Mutating an antibody Fv against a DUF192 domain-containing protein

The binder covered a surface made of a polar helix, strands with exposed hydrophobic side chains, and loops rich in charged residues, on a DUF192 domain-containing protein from Verrucomicrobiota. All structures and binding effects were model predictions, and experiments might show otherwise.

Target: MNKLLRHIILFLAVLLSACDDKTRNKNDGPKTRFSIQVGDKTVQARITCTEKERQRGLMHVKSMPENEGMLFLARKPEKHGFWMKNTLIPLDIGYFCSDGLLREVHPMYPRNLDSVHSLRDDIRYALEMNQGWFQQNGIIPGARLGLDSVADAIRRRGYSPNLWID

Starting Fv: VH: QVQLVQSGAEVKKPGESLKISCKGSGYDFTLYPIGWVRQKPGKGLEWVGIIFPGDSDTRYSPSFQGLVTFSADKSSSTAYLQWSSLQASDTAIYYCARLARYEMDGSGPVWGQGTTVTVSS VL: QSVLTQPPSASGTPGQRVTISCSGGSSINDNTIVNWYQQLPATAPKLLIYNDKSRPSGVSDRFSGSKSGTSASLAISGLQSVDEADYFCAAWDNPATRWLFGGGTKLTVL

Folding the sequences together gives this model.
Amino acid sequence: MNKLLRHIILFLAVLLSACDDKTRNKNDGPKTRFSIQVGDKTVQARITCTEKERQRGLMHVKSMPENEGMLFLARKPEKHGFWMKNTLIPLDIGYFCSDGLLREVHPMYPRNLDSVHSLRDDIRYALEMNQGWFQQNGIIPGARLGLDSVADAIRRRGYSPNLWID
Amino acid sequence: QVQLVQSGAEVKKPGESLKISCKGSGYDFTLYPIGWVRQKPGKGLEWVGIIFPGDSDTRYSPSFQGLVTFSADKSSSTAYLQWSSLQASDTAIYYCARLARYEMDGSGPVWGQGTTVTVSS
Amino acid sequence: QSVLTQPPSASGTPGQRVTISCSGGSSINDNTIVNWYQQLPATAPKLLIYNDKSRPSGVSDRFSGSKSGTSASLAISGLQSVDEADYFCAAWDNPATRWLFGGGTKLTVL
């Protein structure tokens, strides 16, 4: 069982190392982790480019490495909400405005169907991390999401950054 | 294009069974809950309940608990609302609506066109 | 259990601004979302405003939503005869995983 999982991971790692070649952007997909700047820290985040990806989120994930997360992208600033249907690990969510400034951090608890809405109505980006990550790394409201790193990730996924970045 | 298409109008007698449908297209049916809403003639909207088609989890409004049954068929992307024994007071238009786990793309809920159910002797 | 209270009717003349209120008590607060629907006779509800103040594509900017404290409001500017309809507010009730609906406001354009 562990040997089969390791063979699957090794096979995926071979595909991912081919994706490290700058000429192979078409191999980047929904599971690719991108280096995203958050304040003075760098996270390894998947980004959501499609409605299917946004709705699936981190459902059914049983564990996540400490510095991995998921970044959600909105087409326009709005009030946003997330729930933890079929989400098995405790998360924190960071809500960012269009300029990349972190405004709010909220805890989210496994399987809780109560939506965790932003208090602000001008949220453009949301970052889900393991619960505690923001506090442990000193990332508080006022920290800046590195929009250049987000733009690079969007281009590598085959999309125009203009869809999500002004 | 996200679309919910509901089955056609029904005319029934009290005591008869009925199953109406709501077919979703243009999206992954298993990722979104389906809500059911009733509107009696000349009245406002009433929440009936919700089904999560991915795992068939259901929540019923208290006034409908035990009176209706939700189900979903993942292979046909279709949600169902079912009565085992209709009453005249069930006469209404029944809407399905696709809700979202996450509302970050500027669309909000998507509604079906409604199914008119008439129950009369 | 809280209810959403709307005035049963409202009226205005073409070109005027009309505001429709929705009072929710504990069912409307900073952590809830409010949607607004327009319903023309014999048609399905049409979404006008979602997540308190966002407009779907194709909805005129004459329609605007706001939320403050325990109340929400729909404003219609530049009133037109085609705006004559029923208008419903809705609030997502997180603890019960359901939509609460207002009783509706019948808008008459004079």
């Amino acid at each position: 069982m562990n040997k089969l999982l390791r063979h699957i991971i090794l096979f995926l790692a071979v595909l991912l190392s081919a994706c490290d070649d700058k000429t192979r952007n078409k191999n980047d997909g929904p599971k690719t982790r991108f280096s995203i700047q958050v304040g003075d820290k760098t996270v390894q985040a998947r980004i959501t480019c499609t409605e299917k990806e946004r709705q699936r989120g981190l459902m059914h994930v049983k564990s996540m490495p400490e510095n991995e997360g998921m970044l959600f992208l909105a087409r326009k600033p709005e009030k946003h909400g997330f729930w933890m249907k079929n989400t098995l690990i405790p998360l924190d969510i960071g809500y960012f405005c269009s300029d990349g400034l972190l405004r709010e951090v909220h805890p989210m608890y496994p399987r809780n169907l109560d939506s965790v809405h932003s208090l602000r109505d001008d949220i453009r980006y949301a970052l889900e991390m393991n619960q505690g990550w923001f506090q442990q790394n000193g990332i508080i409201p006022g920290a800046r999401l590195g929009l250049d790193s987000v733009a690079d990730a969007i281009r590598r996924r085959g999309y125009s950054p203009n869809l999500w970045i002004d | 294009q996200v679309q919910l298409v509901q089955s056609g109008a029904e005319v029934k007698k009290p005591g008869e069974s009925l199953k109406i449908s709501c077919k979703g297209s243009g999206y992954d049916f298993t990722l979104y809950p389906i809500g059911w809403v009733r509107q009696k003639p000349g009245k406002g909207l009433e929440w009936v309940g919700i089904i999560f088609p991915g795992d068939s989890d259901t929540r019923y409004s208290p006034s409908f608990q035990g009176l209706v049954t939700f189900s979903a068929d993942k292979s046909s992307s279709t949600a169902y609302l079912q009565w085992s024994s209709l009453q005249a007071s069930d006469t209404a238009i029944y809407y399905c609506a696709r809700l979202a786990r996450y509302e970050m793309d500027g669309s909000g809920p998507v509604w079906g066109q409604g199914t008119t159910v008439t129950v009369s002797s | 259990q809280s209810v959403l209270t709307q005035p049963p009717s409202a009226s205005g003349t073409p070109g005027q601004r009309v505001t429709i209120s929705c009072s929710g008590g504990s069912s409307i607060n900073d952590n809830t979302i409010v949607n607004w629907y327009q319903q023309l006779p014999a048609t399905a509800p049409k979404l006008l405003i979602y997540n308190d103040k966002s407009r779907p594509s194709g909805v005129s900017d004459r329609f605007s939503g706001s939320k403050s404290g325990t109340s929400a409001s729909l404003a219609i500017s530049g009133l037109q005869s085609v705006d004559e309809a029923d208008y419903f507010c809705a609030a997502w009730d997180n603890p019960a995983t359901r939509w609460l609906f207002g009783g509706g406001t019948k808008l008459t354009v004079l």

Numbering ran sequentially along each chain. Binder residues are labelled heavy or light, and all others belong to the target. The starting Fv served as the first lead.

Variant 1. Heavy D55T and Y102W replaced an aspartate salt-bridged to Lys85 and a tyrosine lying against Arg54, Phe72 and Phe82, its backbone hydrogen-bonded to Gln55. With these mutations included, the binder was predicted to underperform the current lead. It could not be placed reliably on the target. Losing the charge pair or enlarging the ring might have been responsible.

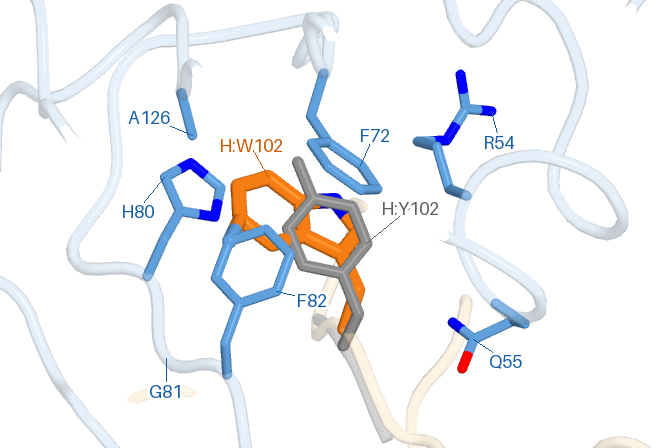
Heavy Y102W near Arg54, Gln55, Phe72 and Phe82, with the old side chain gray, the new one orange and target residues blue. Each close-up shows one of several predicted models, with close polar atoms joined by dashes; the text counts only contacts that most of the models share.

Variant 2. Heavy R59W and A100P changed an arginine that grazed Leu113 and an alanine that brushed Gln55 and Trp83. The predicted consequence was that binding worsened, and the pose became uncertain. Such faint original contacts explained little, though proline might have strained CDR-H3.

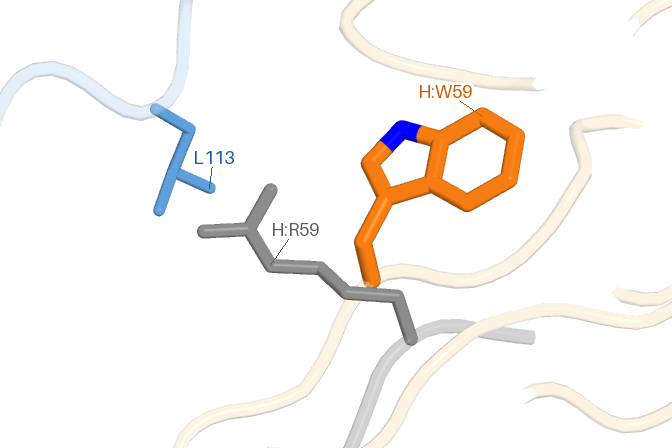
Heavy R59W beside target Leu113.

Variant 3. Heavy Y32R, R59W and G106A came together. Heavy Tyr32 had hydrogen-bonded to Glu51 and rested against it and Gln55, while heavy Arg59 and Gly106 skimmed Leu113 and Glu78, respectively. Predicted binding afterward was far weaker. No dependable pose emerged. Arginine could in principle pair with Glu51, but perhaps could not replace the ring's flat contact with the helix.

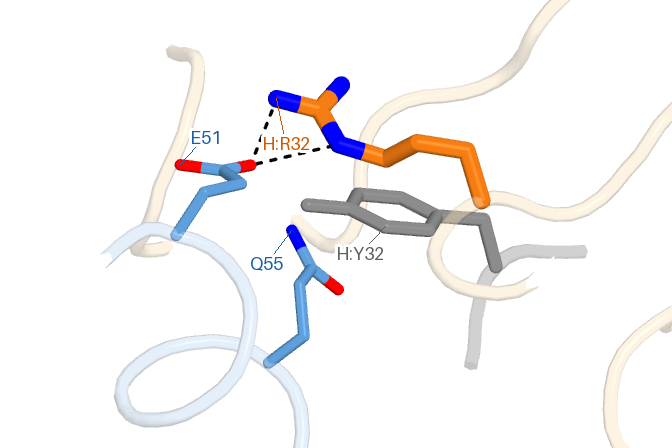
Heavy Y32R with target Glu51 and Gln55.

Variant 4. Heavy Y102E replaced the ring beside Arg54, Phe72 and Phe82, and light N31I removed an asparagine hydrogen-bonded to His117. Carrying both, the binder was expected to fall short of the current lead. Its placement was unresolved. A carboxylate among phenylalanines, or isoleucine's lack of side-chain hydrogen bonding, could each have been costly.

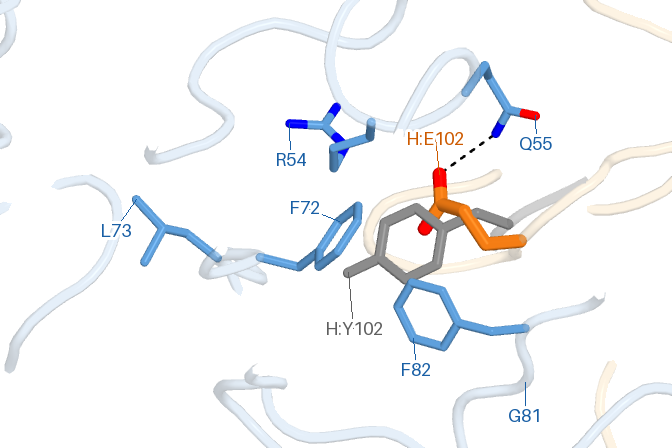
Heavy Y102E with target Arg54, Gln55, Phe72 and Phe82.

Variant 5. This combined heavy L31F, F52T, D57L and R101K. Heavy Leu31 had contacted Lys52 and Gln55; heavy Phe52, Trp83, Lys85 and Leu113; and heavy Arg101, Gln55, Met59 and Trp83. Heavy Asp57 had formed a salt bridge with Lys85. The modelled effect was that binding declined, without a trustworthy pose. Stripping both a ring and a charge from around Lys85 was one plausible cause.

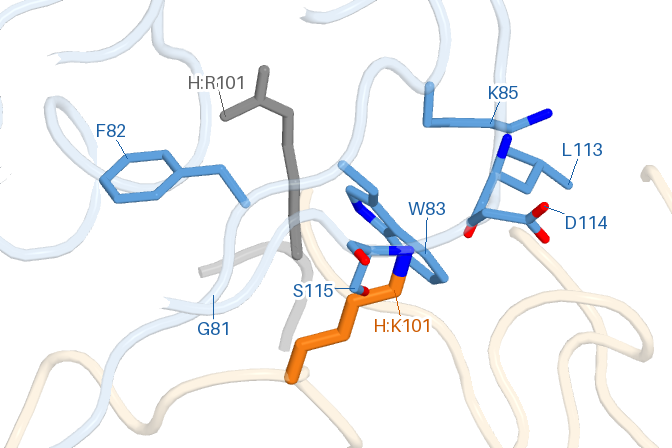
Heavy R101K near target Trp83, Lys85 and Leu113, with the variant laid onto the earlier design's pose.

Variant 6. Heavy Y32N, D57F and R59Q altered the tyrosine bonded to Glu51, the aspartate paired with Lys85 and the arginine at the edge of Leu113. Computed binding after these mutations was much weaker. The binding geometry was again uncertain. Both variants lacking heavy Tyr32 had fared especially badly, suggesting that its ring and hydroxyl mattered, although neither isolated it.

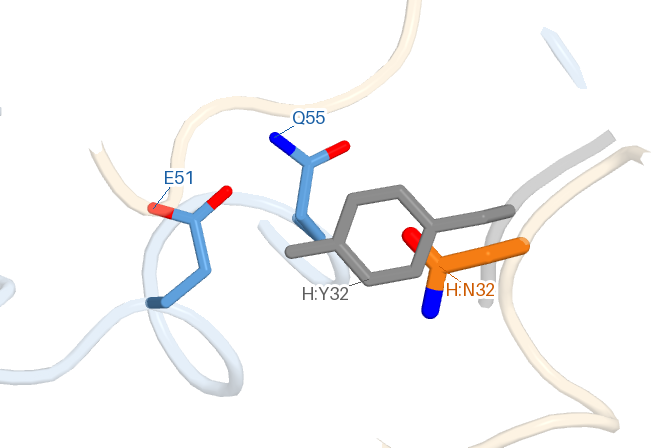
Heavy Y32N with target Glu51 and Gln55, the variant laid onto the earlier design's pose.

Variant 7. Heavy F52Y, E103G and D105N changed the phenylalanine against Trp83, Lys85 and Leu113, a glutamate whose backbone bonded to His80, and an aspartate just reaching Arg54. With this set, the binder was predicted to outbind the current lead, and it was carried forward. Heavy Tyr52 kept Trp83 and Lys85, heavy Gly103 lay lightly against Gly81 and Phe82, and heavy Asn105 approached Glu51 and Arg54. Heavy Tyr102 gained contact with Trp83. A more flexible, less acidic CDR-H3 may have settled more easily near Glu51.

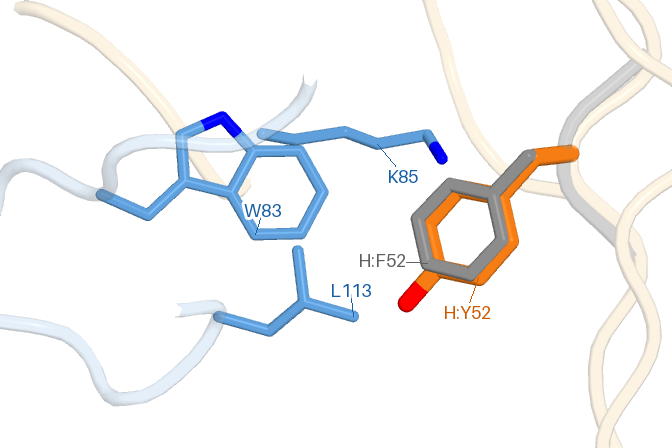
Heavy F52Y with target Trp83, Lys85 and Leu113.

Variant 8. Heavy S107D alone replaced a serine with no lasting target contact. Its predicted consequence was poorer binding than the current lead's. The aspartate found no steady partner either, so the contacts did not explain the loss.

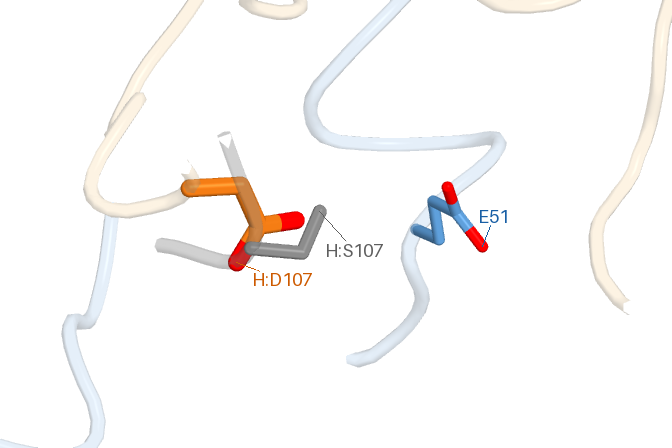
Heavy S107D with target Glu51.

Variant 9. Heavy L31V, G54D and S107D were combined with light D30G. Heavy Leu31 had touched Lys52 and Gln55, with a backbone hydrogen bond to the latter. Heavy Gly54 and Ser107 had no stable partners, and the backbone of light Asp30 bonded to Lys79. Predicted binding afterward was stronger, making this the current lead. Heavy Val31 contacted Glu51 as well as Lys52 and Gln55, heavy Asp54 hydrogen-bonded to Gln55, and heavy Asp107 just reached Lys76. Light Gly30 preserved the backbone bond, which needed no side chain. A closer fit to the helix may have helped; heavy S107D, unfavorable alone, was either offset by or dependent on its companions.

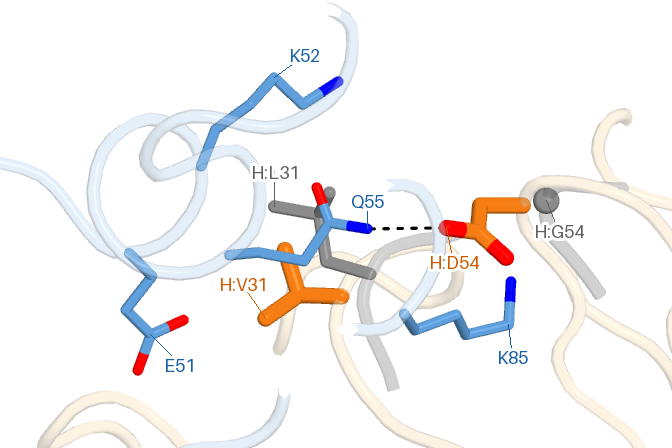
Heavy L31V and G54D with target Glu51, Lys52, Gln55 and Lys85, the old binder laid onto the new pose.

Variant 10. Heavy R101G and light S54R replaced an arginine resting on Gln55 and a serine against Glu78. With both present, the binder was expected to surpass the current lead, and it took over that role. Heavy Gly101 made no persistent contact. Light Arg54 lay along Glu78 and hydrogen-bonded to the backbones of Pro77 and Asp121, while light Tyr50 lost its bond to Lys76 and its packing against Glu78. A long, positive hydrogen-bond donor plausibly suited this acidic patch, though a freer CDR-H3 could also have contributed.

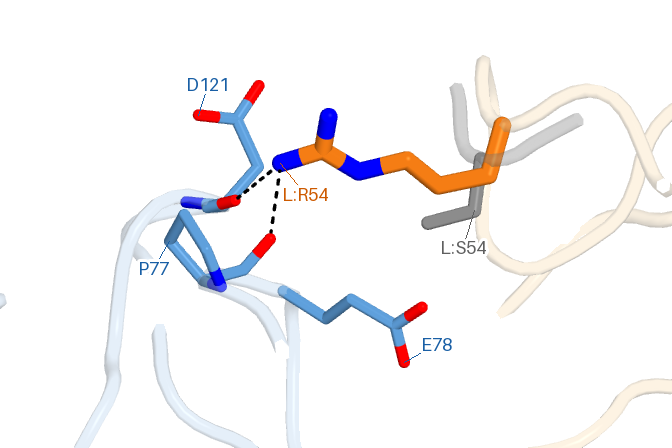
Light S54R with target Pro77, Glu78 and Asp121.

Variant 11. Heavy V31L and N105S changed the valine against Glu51, Lys52 and Gln55, and an asparagine now hydrogen-bonded to Arg54 and the Glu51 backbone. The computed consequence was that binding worsened sharply. Heavy Leu31 kept the same partners, whereas heavy Ser105 bonded to Gln55 instead. Heavy Tyr102 gained contacts with Gln55 and Phe72, and heavy Asp57 no longer rested against Lys85. Serine was probably too short to bridge Glu51 and Arg54, although leucine's extra bulk was not ruled out.

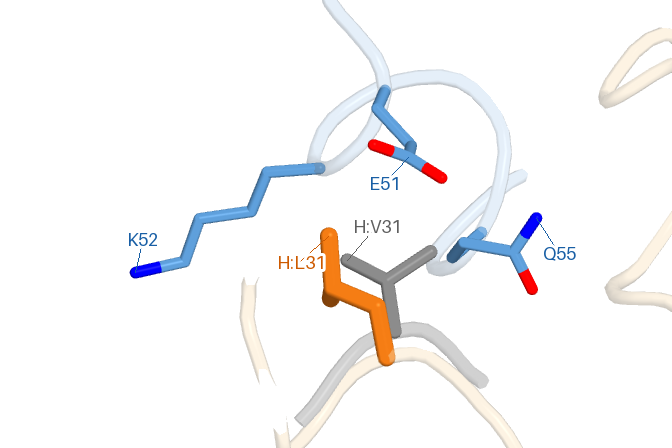
Heavy V31L with target Glu51, Lys52 and Gln55.

Variant 12. Heavy D57E lengthened the acid paired with Lys85, and light N31S shortened an asparagine bonded to the backbones of Ser115 and His117. Modelled binding after the pair was weaker. Heavy Glu57 retained the salt bridge, but light Ser31 only brushed His117 and Leu119. The lost hydrogen bonds seemed the likelier cause, despite added contacts from heavy Tyr102 to Arg54, Gln55 and Phe82.

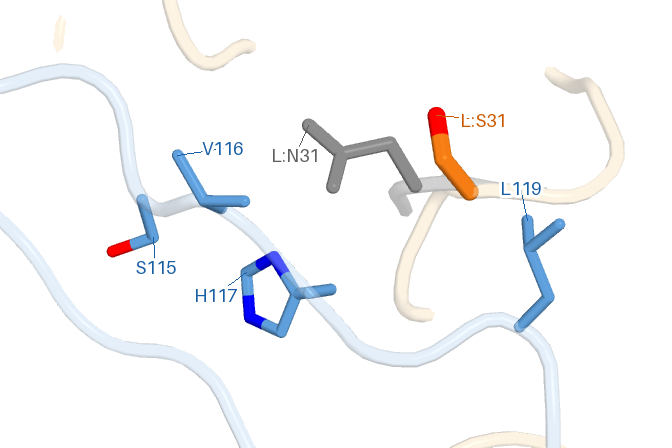
Light N31S with target Ser115, His117 and Leu119.

Variant 13. Heavy Y102F removed only the hydroxyl from the ring lying against Trp83. With this mutation, the binder was predicted to trail the current lead by a wide margin. No reliable pose was found. The tyrosine had shown no side-chain hydrogen bond, so its contacts did not account for the drop.

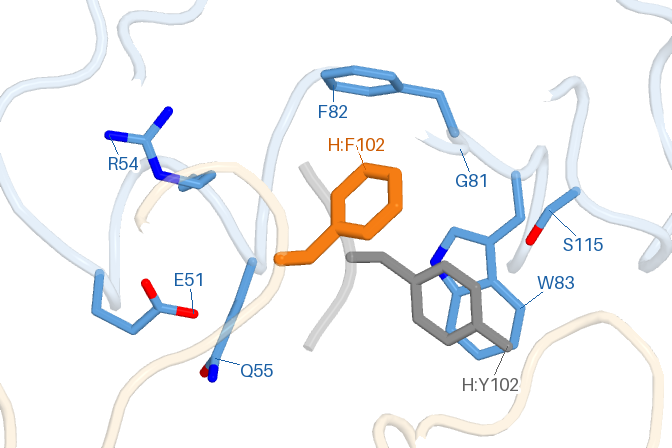
Heavy Y102F with target Arg54, Gln55, Phe82 and Trp83.

Variant 14. Heavy Y102M exchanged that same tyrosine beside Trp83 for a flexible thioether. Its predicted consequence was that binding improved, and the mutation was kept. Heavy Met102 nestled against both Phe82 and Trp83, while heavy Tyr52 lost touch with Trp83. A hydroxyl was therefore not essential. A pliable, nonpolar chain may have fitted this aromatic surface better than rigid rings or charged glutamate.

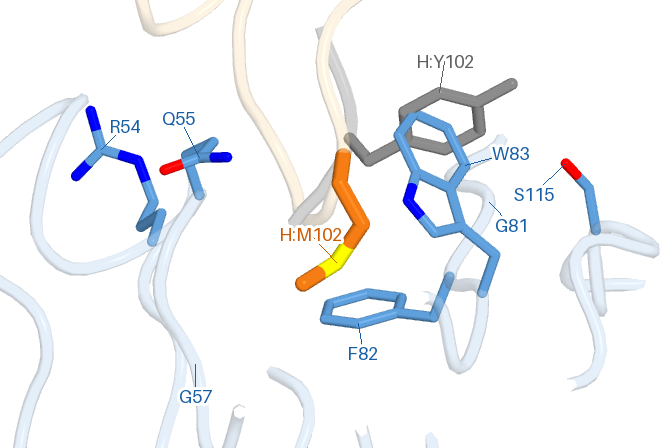
Heavy Y102M with target Gln55, Phe82 and Trp83.

Variant 14 was the best overall, with a confidently modelled interface and predicted binding far better than the start. It carried heavy L31V, F52Y, G54D, R101G, Y102M, E103G, D105N and S107D, plus light D30G and S54R.

Final Fv: VH: QVQLVQSGAEVKKPGESLKISCKGSGYDFTVYPIGWVRQKPGKGLEWVGIIYPDDSDTRYSPSFQGLVTFSADKSSSTAYLQWSSLQASDTAIYYCARLAGMGMNGDGPVWGQGTTVTVSS VL: QSVLTQPPSASGTPGQRVTISCSGGSSINGNTIVNWYQQLPATAPKLLIYNDKRRPSGVSDRFSGSKSGTSASLAISGLQSVDEADYFCAAWDNPATRWLFGGGTKLTVL

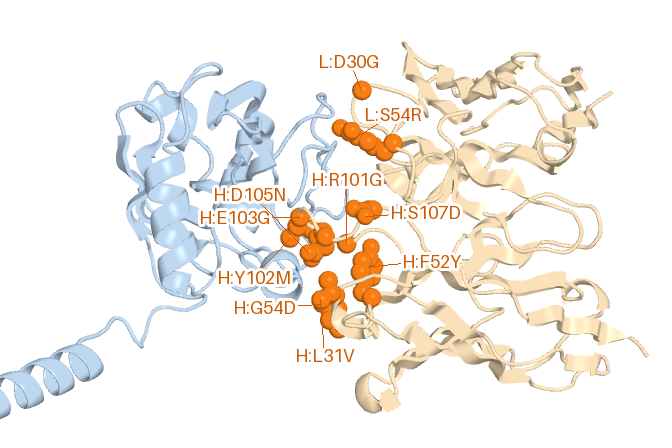
The whole final complex, with the target pale blue, the binder pale orange and side chains differing from the start as orange spheres.

The predictions favored flexible hydrophobic side chains at the center: heavy Met102 against Phe82 and Trp83, and the never-mutated heavy Met104 among Phe72, Leu73, Ala74, His80, Phe82, Tyr125 and Ala126. Between them, heavy Gly103 made a backbone hydrogen bond with Gly81. Along the helix, they favored compact heavy Val31 and hydrogen-bonding partners: heavy Tyr32 for Glu51, heavy Asn105 for Glu51 and Arg54, and heavy Asp54 for Gln55.

Around the rim, the favored design matched charges, with heavy Asp28 at Lys52, heavy Asp55 and Asp57 at Lys85, and light Lys53 and Arg54 near Asp121 and Glu78. Heavy Asp107 paired with Lys76 but sat near the like-charged Glu78. The amides of light Asn31 and Asn94 suited the backbone around Ser115 and His117.

The predictions argued against phenylalanine at heavy 102. On the weaker evidence of combined mutations, they also disfavored tryptophan or glutamate there, replacing heavy Tyr32, removing the acids beside Lys85, and giving up heavy Asn105 or light Asn31.